# Varying an antibody against a DUF1292 protein

The target is a DUF1292 domain-containing protein from Negativicoccus succinicivorans: MNDTEVKERLAELGVVETEAEDEVLLVQDFADGRYAVITDSEGRAPETFAEELYWTLYADDGEFLWTVTIQDGAALADLLAAGAGDEDLITRMSDLRAKNTEEFLNRQ

The starting binder is an antibody Fv, a pair of heavy-chain and light-chain variable domains: VH: EVQLVQSGAEVKKPGSSVKVSCKASGYTFSSSTISWVRQAPGQGLEWMGEIRLEKGTTYYAQKFQGRVTITADESTSTAYMELSSLRSEDTAVYYCAKLRLLFSVLSSWGQGTLVTVSS VL: NFMLTQPHSVSESPGKTVTISCTRSSGSSKLKFAQWYQQRPGSAPTTVIYREGFWSSGVPDRFSGSIDSSSNSASLTISGLKTEDEADYYCQSYDARIVIMVFGGGTKLTVL

Modelled complex:
């Protein structure tokens, strides 16, 4: 998928461009008030979806919870589409984070 | 490119005040957050406070409450930090920095302003 | 308010790995993230790593950050150490709810 197709698919899956201070970021809201922000490696709105993305979860009051690295925008869209509701999706992201951490430590 | 350019070095007497300026460019100033941090010679970084420009809200570290005032002029994209009742312990380099609230990080720093307090 | 404690100095040989620790004092909240800044003499600090996985532009992959919730601490790890890494390193955390920013005391890294 090209960047336009990925952006359209993410929008259909509930990812919304949102103003945050002086930036426009990609945000995904959850029913309990938690939200995720999707960024590049510098924490900014991605200029391309062909590279690694960062999915960062926040509590409803804005407290940082954790971040997971996702291979690219197509992989992100597939993860979002596979989720059977908010908790299932967040659990899948947490499982991915644990797998990524394990792989990083094994390369040390 | 985000740039923060600060006013020049100052020499002040004890009991006086200093007002340091920080001119921002390369981004939308009016919805950003500017933080102020100082560093005494040979010592570490010390947070003084911040201004969140969207609503003009200020927050100060308890140590400086009552002596520090942080303001901004949106028409000139300039933030200011004023420290009153200066003492020799206030001799430091004063930095402004852009705070990205969502990531709680100081992403761009001014060049620093040396304020020397001596009799 | 809380405090962040860093070792005063660390040293290691070129090509080796060094870890700089940053420990939050006890309190009602645990350390969930830390930012890391590098400062060379006479210069403003520059951002190196923030949170567990974000790098500033141009920061090499050999820099990494981690959090250990059980010890209430963060670590900056620099592998493949180079002489240009010699600098002061500060950790920082922020509580956006009560609006408090705290820096660690700084660690002088020497590359021998």
């Amino acid at each position: 998928m090209n960047d336009t197709e990925v952006k359209e698919r993410l929008a259909e899956l509930g990812v919304v461009e949102t103003e945050a201070e002086d930036e426009v970021l990609l945000v995904q809201d959850f029913a309990d008030g938690r939200y995720a922000v999707i960024t590049d490696s510098e924490g900014r709105a991605p200029e391309t979806f062909a590279e690694e993305l960062y999915w960062t979860l926040y509590a409803d009051d804005g407290e940082f919870l954790w971040t997971v690295t996702i291979q690219d925008g197509a992989a992100l869209a597939d993860l979002l589409a596979a989720g059977a509701g908010d908790e299932d999706l967040i659990t899948r992201m947490s499982d991915l984070r644990a797998k990524n951490t394990e792989e990083f430590l094994n390369r040390q | 490119e985000v740039q923060l350019v600060q006013s020049g070095a100052e020499v002040k007497k004890p009991g006086s005040s200093v007002k340091v300026s920080c001119k921002a460019s390369g981004y939308t100033f009016s919805s950003s957050t500017i933080s102020w941090v100082r560093q005494a010679p040979g010592q570490g970084l010390e947070w003084m406070g911040e201004i969140r420009l969207e609503k003009g809200t200020t927050y100060y570290a308890q140590k400086f409450q009552g002596r520090v005032t942080i303001t901004a002029d949106e028409s000139t994209s300039t933030a200011y930090m004023e420290l009153s009742s200066l003492r020799s312990e206030d001799t430091a380099v004063y930095y402004c920095a852009k705070l990205r609230l969502l990531f709680s990080v100081l992403s761009s720093w001014g060049q620093g302003t040396l304020v020397t307090v001596s009799s | 308010n809380f405090m962040l404690t860093q070792p005063h100095s660390v040293s290691e040989s070129p090509g080796k790995t060094v870890t700089i620790s940053c420990t939050r004092s006890s309190g009602s909240s645990k350390l969930k993230f830390a930012q890391w800044y590098q400062q060379r003499p006479g210069s403003a600090p520059t951002t190196v790593i923030y949170r567990e996985g974000f790098w500033s532009s141009g920061v090499p992959d050999r820099f990494s950050g981690s959090i250990d919730s059980s010890s209430n601490s963060a670590s900056l790890t620099i592998s493949g150490l180079k002489t240009e890494d010699e600098a002061d390193y500060y950790c920082q955390s922020y509580d956006a709810r009560i609006v408090i920013m705290v820096f660690g005391g700084g660690t002088k890294l020497t590359v021998l």

The site spans strands and loops of the target. It includes an acidic stretch (Glu19, Glu21, Asp22, Glu23), a loop from Ser41 to Arg44, a loop from Asp61 to Phe64, and strand residues such as Leu25, Tyr54 and Tyr58. Residues are numbered sequentially along each chain, not by an antibody scheme. All structures and binding effects described here are inferred by computation, not observed in experiments.

Step 1. The swap W55R replaces light-chain Trp55, whose backbone hydrogen-bonds to that of target Ser41. The variant scores far below the starting design and cannot be placed reliably on the target. Arginine could make the same backbone bond, so that contact does not explain the drop; the tryptophan may help shape its loop.

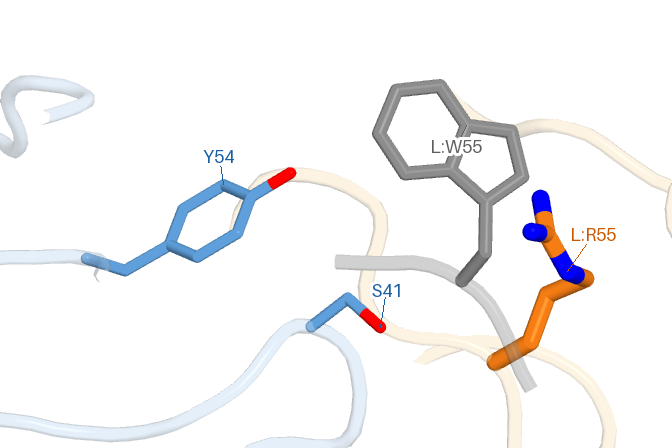
Light-chain W55R near target Ser41 and Tyr54, with the old side chain in gray, the new one in orange and target residues in blue. Here and below, any dashes link polar atoms that lie close in one sampled model; the text counts only contacts that most of the models share.

Step 2. Heavy-chain Arg100 forms a salt bridge with target Glu23, hydrogen-bonds to the backbone of Glu42 and Gly43, and lies against Arg44 despite their like charges. With R100K, the design scores far below the start. No dependable binding arrangement emerges. Lysine keeps the charge, which suggests that arginine's flat tip and extra hydrogen-bond donors matter too.

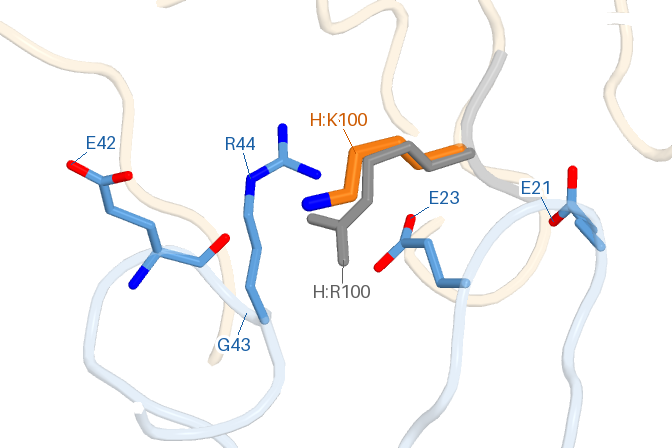
Heavy-chain R100K, overlaid on the earlier pose, with target Glu21, Glu23 and Glu42 to Arg44.

Step 3. Heavy-chain S31K replaces a serine that hydrogen-bonds to the backbone of target Glu21 and shares a backbone bond with Asp22. It scores above the start and becomes the best design so far. The lysine keeps the Asp22 bond, rests against both residues and forms a salt bridge with target Glu19. Its reach and positive charge probably suit this acidic stretch.

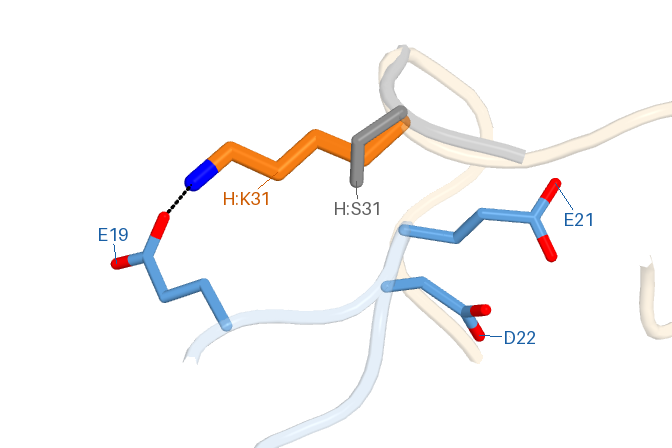
Heavy-chain S31K beside target Glu19, Glu21 and Asp22.

Step 4. Light-chain Arg97, salt-bridged to target Asp61 and Glu63 at the start, now only grazes Asp61. The swap R97L scores far below the best design so far. The antibody's position becomes uncertain. A positive charge near this acidic loop may matter more than the light contact suggests.

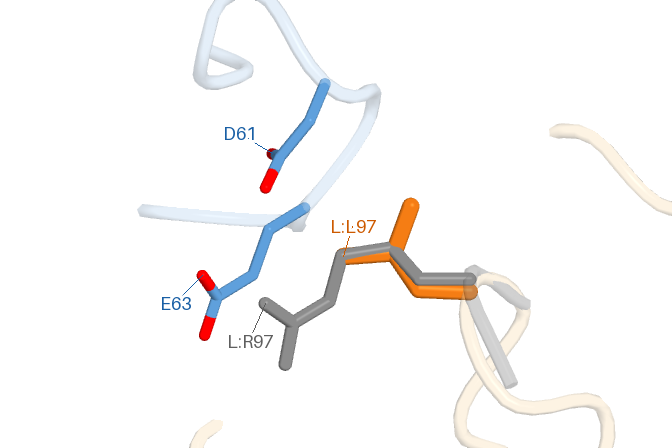
Light-chain R97L, overlaid on the earlier pose, with target Asp61 and Glu63.

Step 5. F54V shrinks light-chain Phe54, which touches target Gly43, Tyr54 and Thr67 in the starting design but has no consistent contact at this stage. The result scores below the best design so far. Valine finds no regular partner either, and heavy-chain Lys31 loses its backbone bond to target Asp22, hinting at an indirect effect on how the antibody sits.

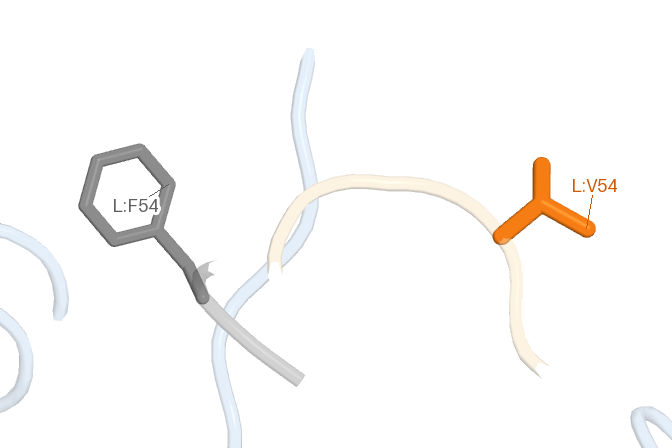
Light-chain F54V, with the old binder overlaid on the new pose and no target residue close enough to draw.

Step 6. Light-chain Ser57 just brushes target Glu42, and S57R puts a long, positive side chain in its place. This variant scores far below the best design so far. The arginine does form a salt bridge with Glu42, but hydrogen bonds from heavy-chain Lys31 and Thr33 to target Asp22 and Glu21 disappear. The new pairing may pull the antibody away from more useful contacts.

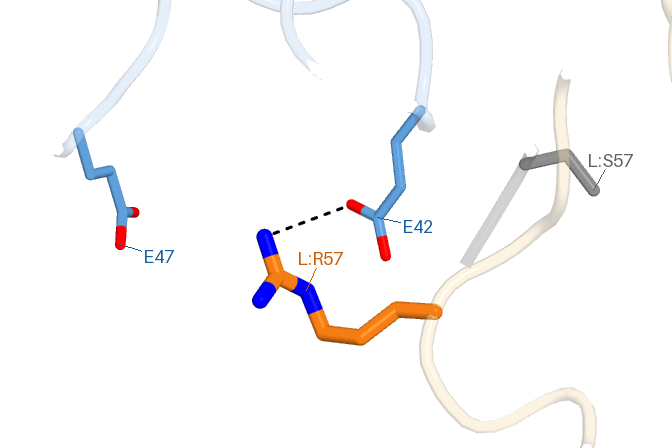
Light-chain S57R near target Glu42 and Glu47, with the old binder overlaid on the new pose.

Step 7. Light-chain Phe33 lies against target Phe64. Swapping in aspartate, F33D, gives a design that scores above the best so far and is carried forward. The aspartate still touches Phe64, so the contacts leave the gain unexplained. They give no reason to think this aromatic residue prefers an acidic partner.

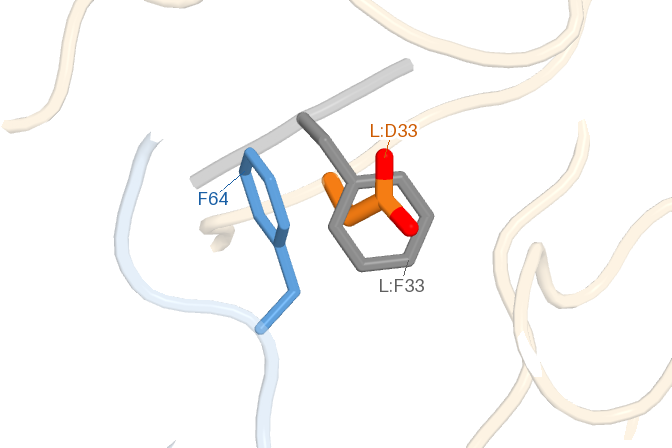
Light-chain F33D beside target Phe64.

Step 8. A96V enlarges light-chain Ala96, which has no lasting contact with the target. The swap scores above the best design so far and is kept, joining heavy-chain S31K and light-chain F33D. Valine reaches target Gly62 and Glu63, probably filling space that alanine leaves open.

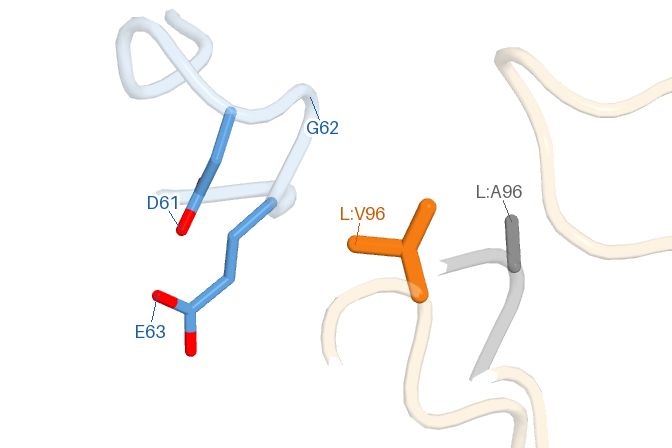
Light-chain A96V with target Asp61, Gly62 and Glu63.

Step 9. Light-chain Ser57, now without a regular target partner, becomes threonine in S57T. The variant scores about level with the best design so far, and serine stays. Threonine hydrogen-bonds to target Glu42, while heavy-chain Arg100 loses its bond to that residue's backbone. The gain and loss may cancel.

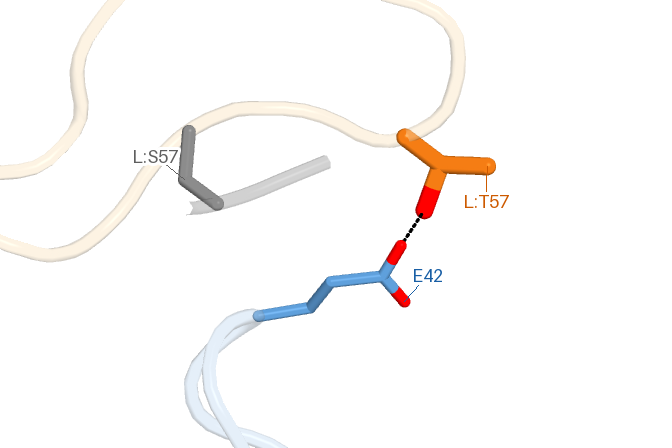
Light-chain S57T beside target Glu42, with the old binder overlaid on the new pose.

Step 10. Heavy-chain R100H replaces the arginine linking target Glu23 with the Glu42 to Arg44 segment. It scores far below the best design so far, and the predicted complex is unreliable. Histidine is shorter and mostly uncharged at neutral pH, so it probably cannot hold both places together.

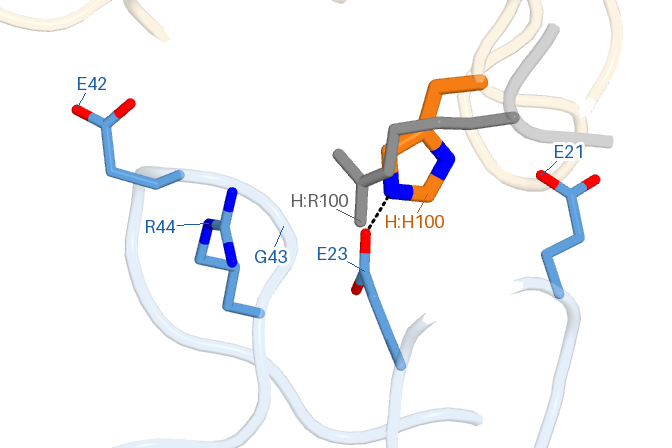
Heavy-chain R100H with target Glu21, Glu23 and Glu42 to Arg44.

Step 11. Heavy-chain Ser32 makes only glancing contact with target Glu21 and Asp22. After S32H, the antibody scores far below the best design so far. Histidine presses against both and bonds to the Glu21 backbone, but its heavy-chain neighbors rearrange: Thr28 takes up contact with target Asp22, Tyr27 loses it, and Lys31 gives up its Asp22 backbone bond and Glu21 packing. The ring may crowd a loop that already fits.

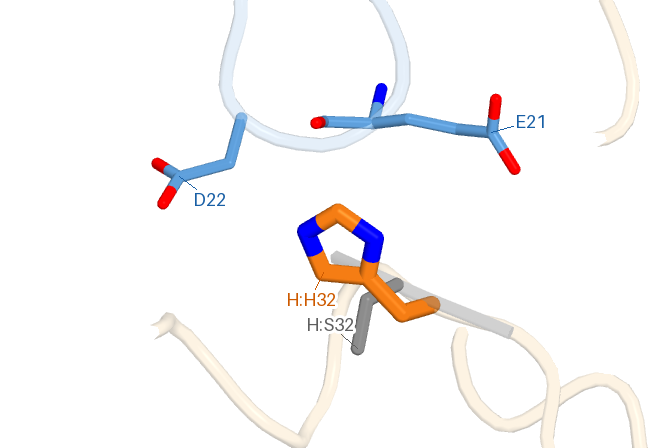
Heavy-chain S32H beside target Glu21 and Asp22.

Step 12. L101Y changes heavy-chain Leu101, which leans on target Glu21 and hydrogen-bonds to it through its own backbone. Tyrosine scores below the best design so far. That bond survives, but the packing goes, as does the backbone bond between heavy-chain Lys31 and target Asp22. The larger ring seems to fit less well than leucine.

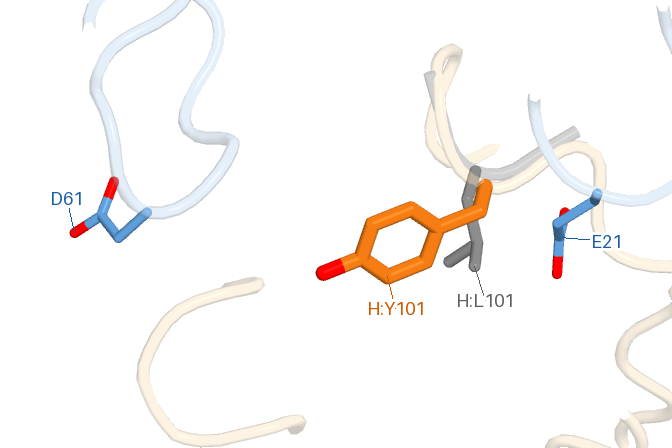
Heavy-chain L101Y with target Glu21 and Asp61.

Step 13. Heavy-chain R100M puts a long, neutral side chain where arginine engages target Glu23, Glu42, Gly43 and Arg44. The design scores far below the best so far, with no trustworthy placement on the target. Methionine cannot supply the salt bridge or donate side-chain hydrogen bonds, so length alone appears insufficient.

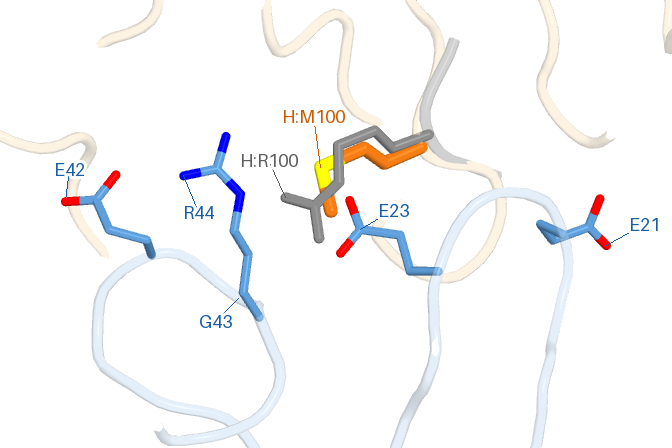
Heavy-chain R100M with target Glu21, Glu23 and Glu42 to Arg44.

Step 14. Heavy-chain Lys31 pairs with target Glu19 and lies along Glu21 and Asp22. K31W scores roughly even with the best design so far, so lysine stays. Tryptophan keeps the packing but loses the salt bridge and backbone bond, and heavy-chain Arg100 loses its bond to target Glu42. New contacts may compensate: heavy-chain Leu102 reaches target Leu25, and the light-chain Gly53 backbone bonds to target Tyr54.

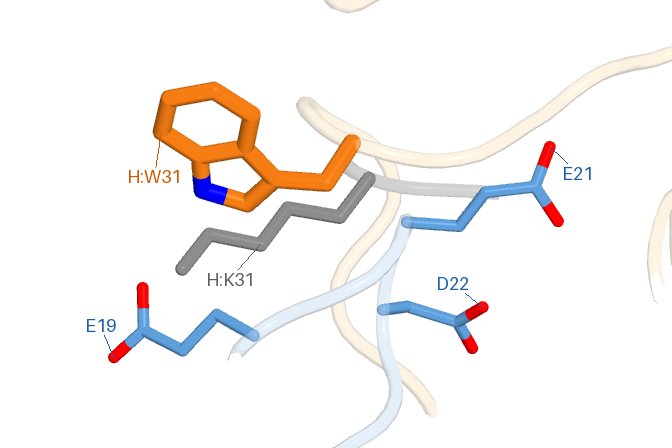
Heavy-chain K31W beside target Glu19, Glu21 and Asp22.

Step 15. R100S cuts back heavy-chain Arg100, the partner of target Glu23 and the Glu42 to Arg44 segment. This scores far below the best design so far. Serine only skims target Glu21. Light-chain Tyr50 picks up the bonds to the target's Glu42 and Gly43 backbone, but the salt bridge is gone and heavy-chain Lys31 and Thr33 lose hydrogen bonds. Serine is probably too short to anchor the loop.

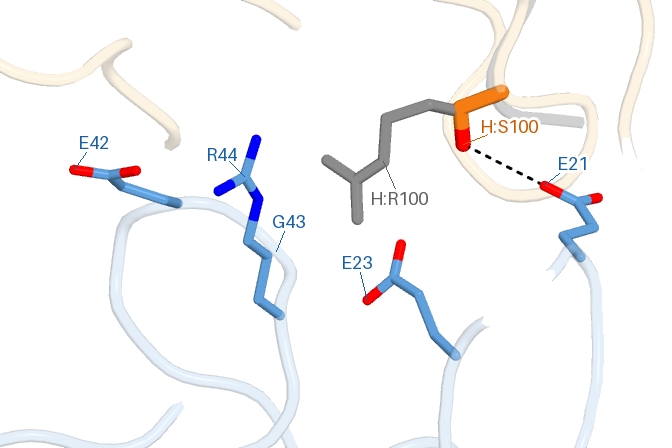
Heavy-chain R100S with target Glu21, Glu23 and Glu42 to Arg44.

Step 16. Heavy-chain Leu102 sits against target Tyr58 and bonds to it through its own backbone. The swap L102I scores about the same as the best design so far and is not kept. Isoleucine preserves both contacts and adds target Leu25 and Val37, while heavy-chain Arg100 loses its bond to target Glu42. This hydrophobic patch seems to accept either shape.

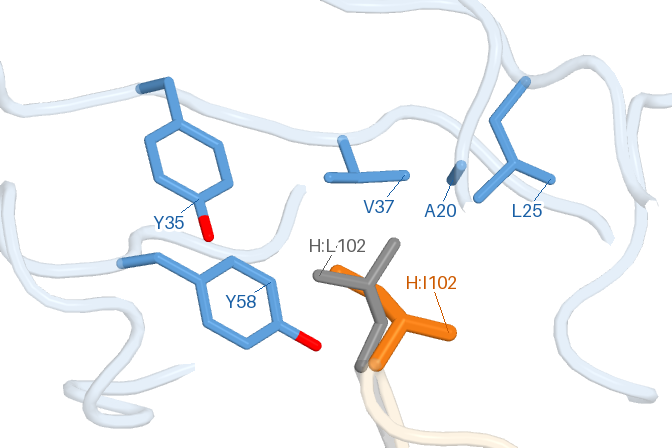
Heavy-chain L102I among target Ala20, Leu25, Tyr35, Val37 and Tyr58.

The best design overall carries heavy-chain S31K with light-chain F33D and A96V. It scores far above the start, and its interface is predicted with confidence.

Its sequence is: VH: EVQLVQSGAEVKKPGSSVKVSCKASGYTFSKSTISWVRQAPGQGLEWMGEIRLEKGTTYYAQKFQGRVTITADESTSTAYMELSSLRSEDTAVYYCAKLRLLFSVLSSWGQGTLVTVSS VL: NFMLTQPHSVSESPGKTVTISCTRSSGSSKLKDAQWYQQRPGSAPTTVIYREGFWSSGVPDRFSGSIDSSSNSASLTISGLKTEDEADYYCQSYDVRIVIMVFGGGTKLTVL

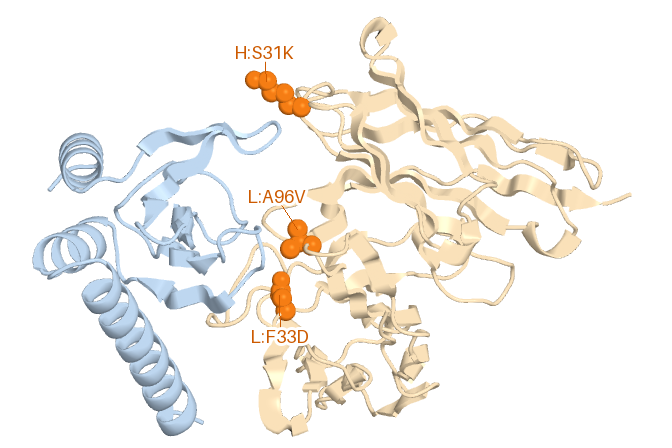
The final complex, with the target in pale blue, the binder in pale orange and side chains that differ from the start as orange spheres.

So what does this target want from a binder? On the heavy chain, the predictions most clearly favor arginine at 100, where it joins target Glu23 to the backbone of Glu42 and Gly43. Lysine, histidine, methionine and serine all fall far short. Along the acidic stretch, where heavy-chain Lys98 also pairs with target Asp22, they favor a large side chain at 31 (lysine or tryptophan), a small serine at 32 and leucine over tyrosine at 101. Either leucine or isoleucine serves at 102, against target Tyr58.

On the light chain, the predictions favor valine at 96 and arginine at 97 beside the target's Asp61 to Glu63 segment. For less clear reasons, they also favor aspartate at 33 and the aromatic residues at 54 and 55. They argue against arginine at light-chain 57 and histidine at heavy-chain 32, each of which gains local contacts while disturbing the existing fit around target Glu21 and Asp22.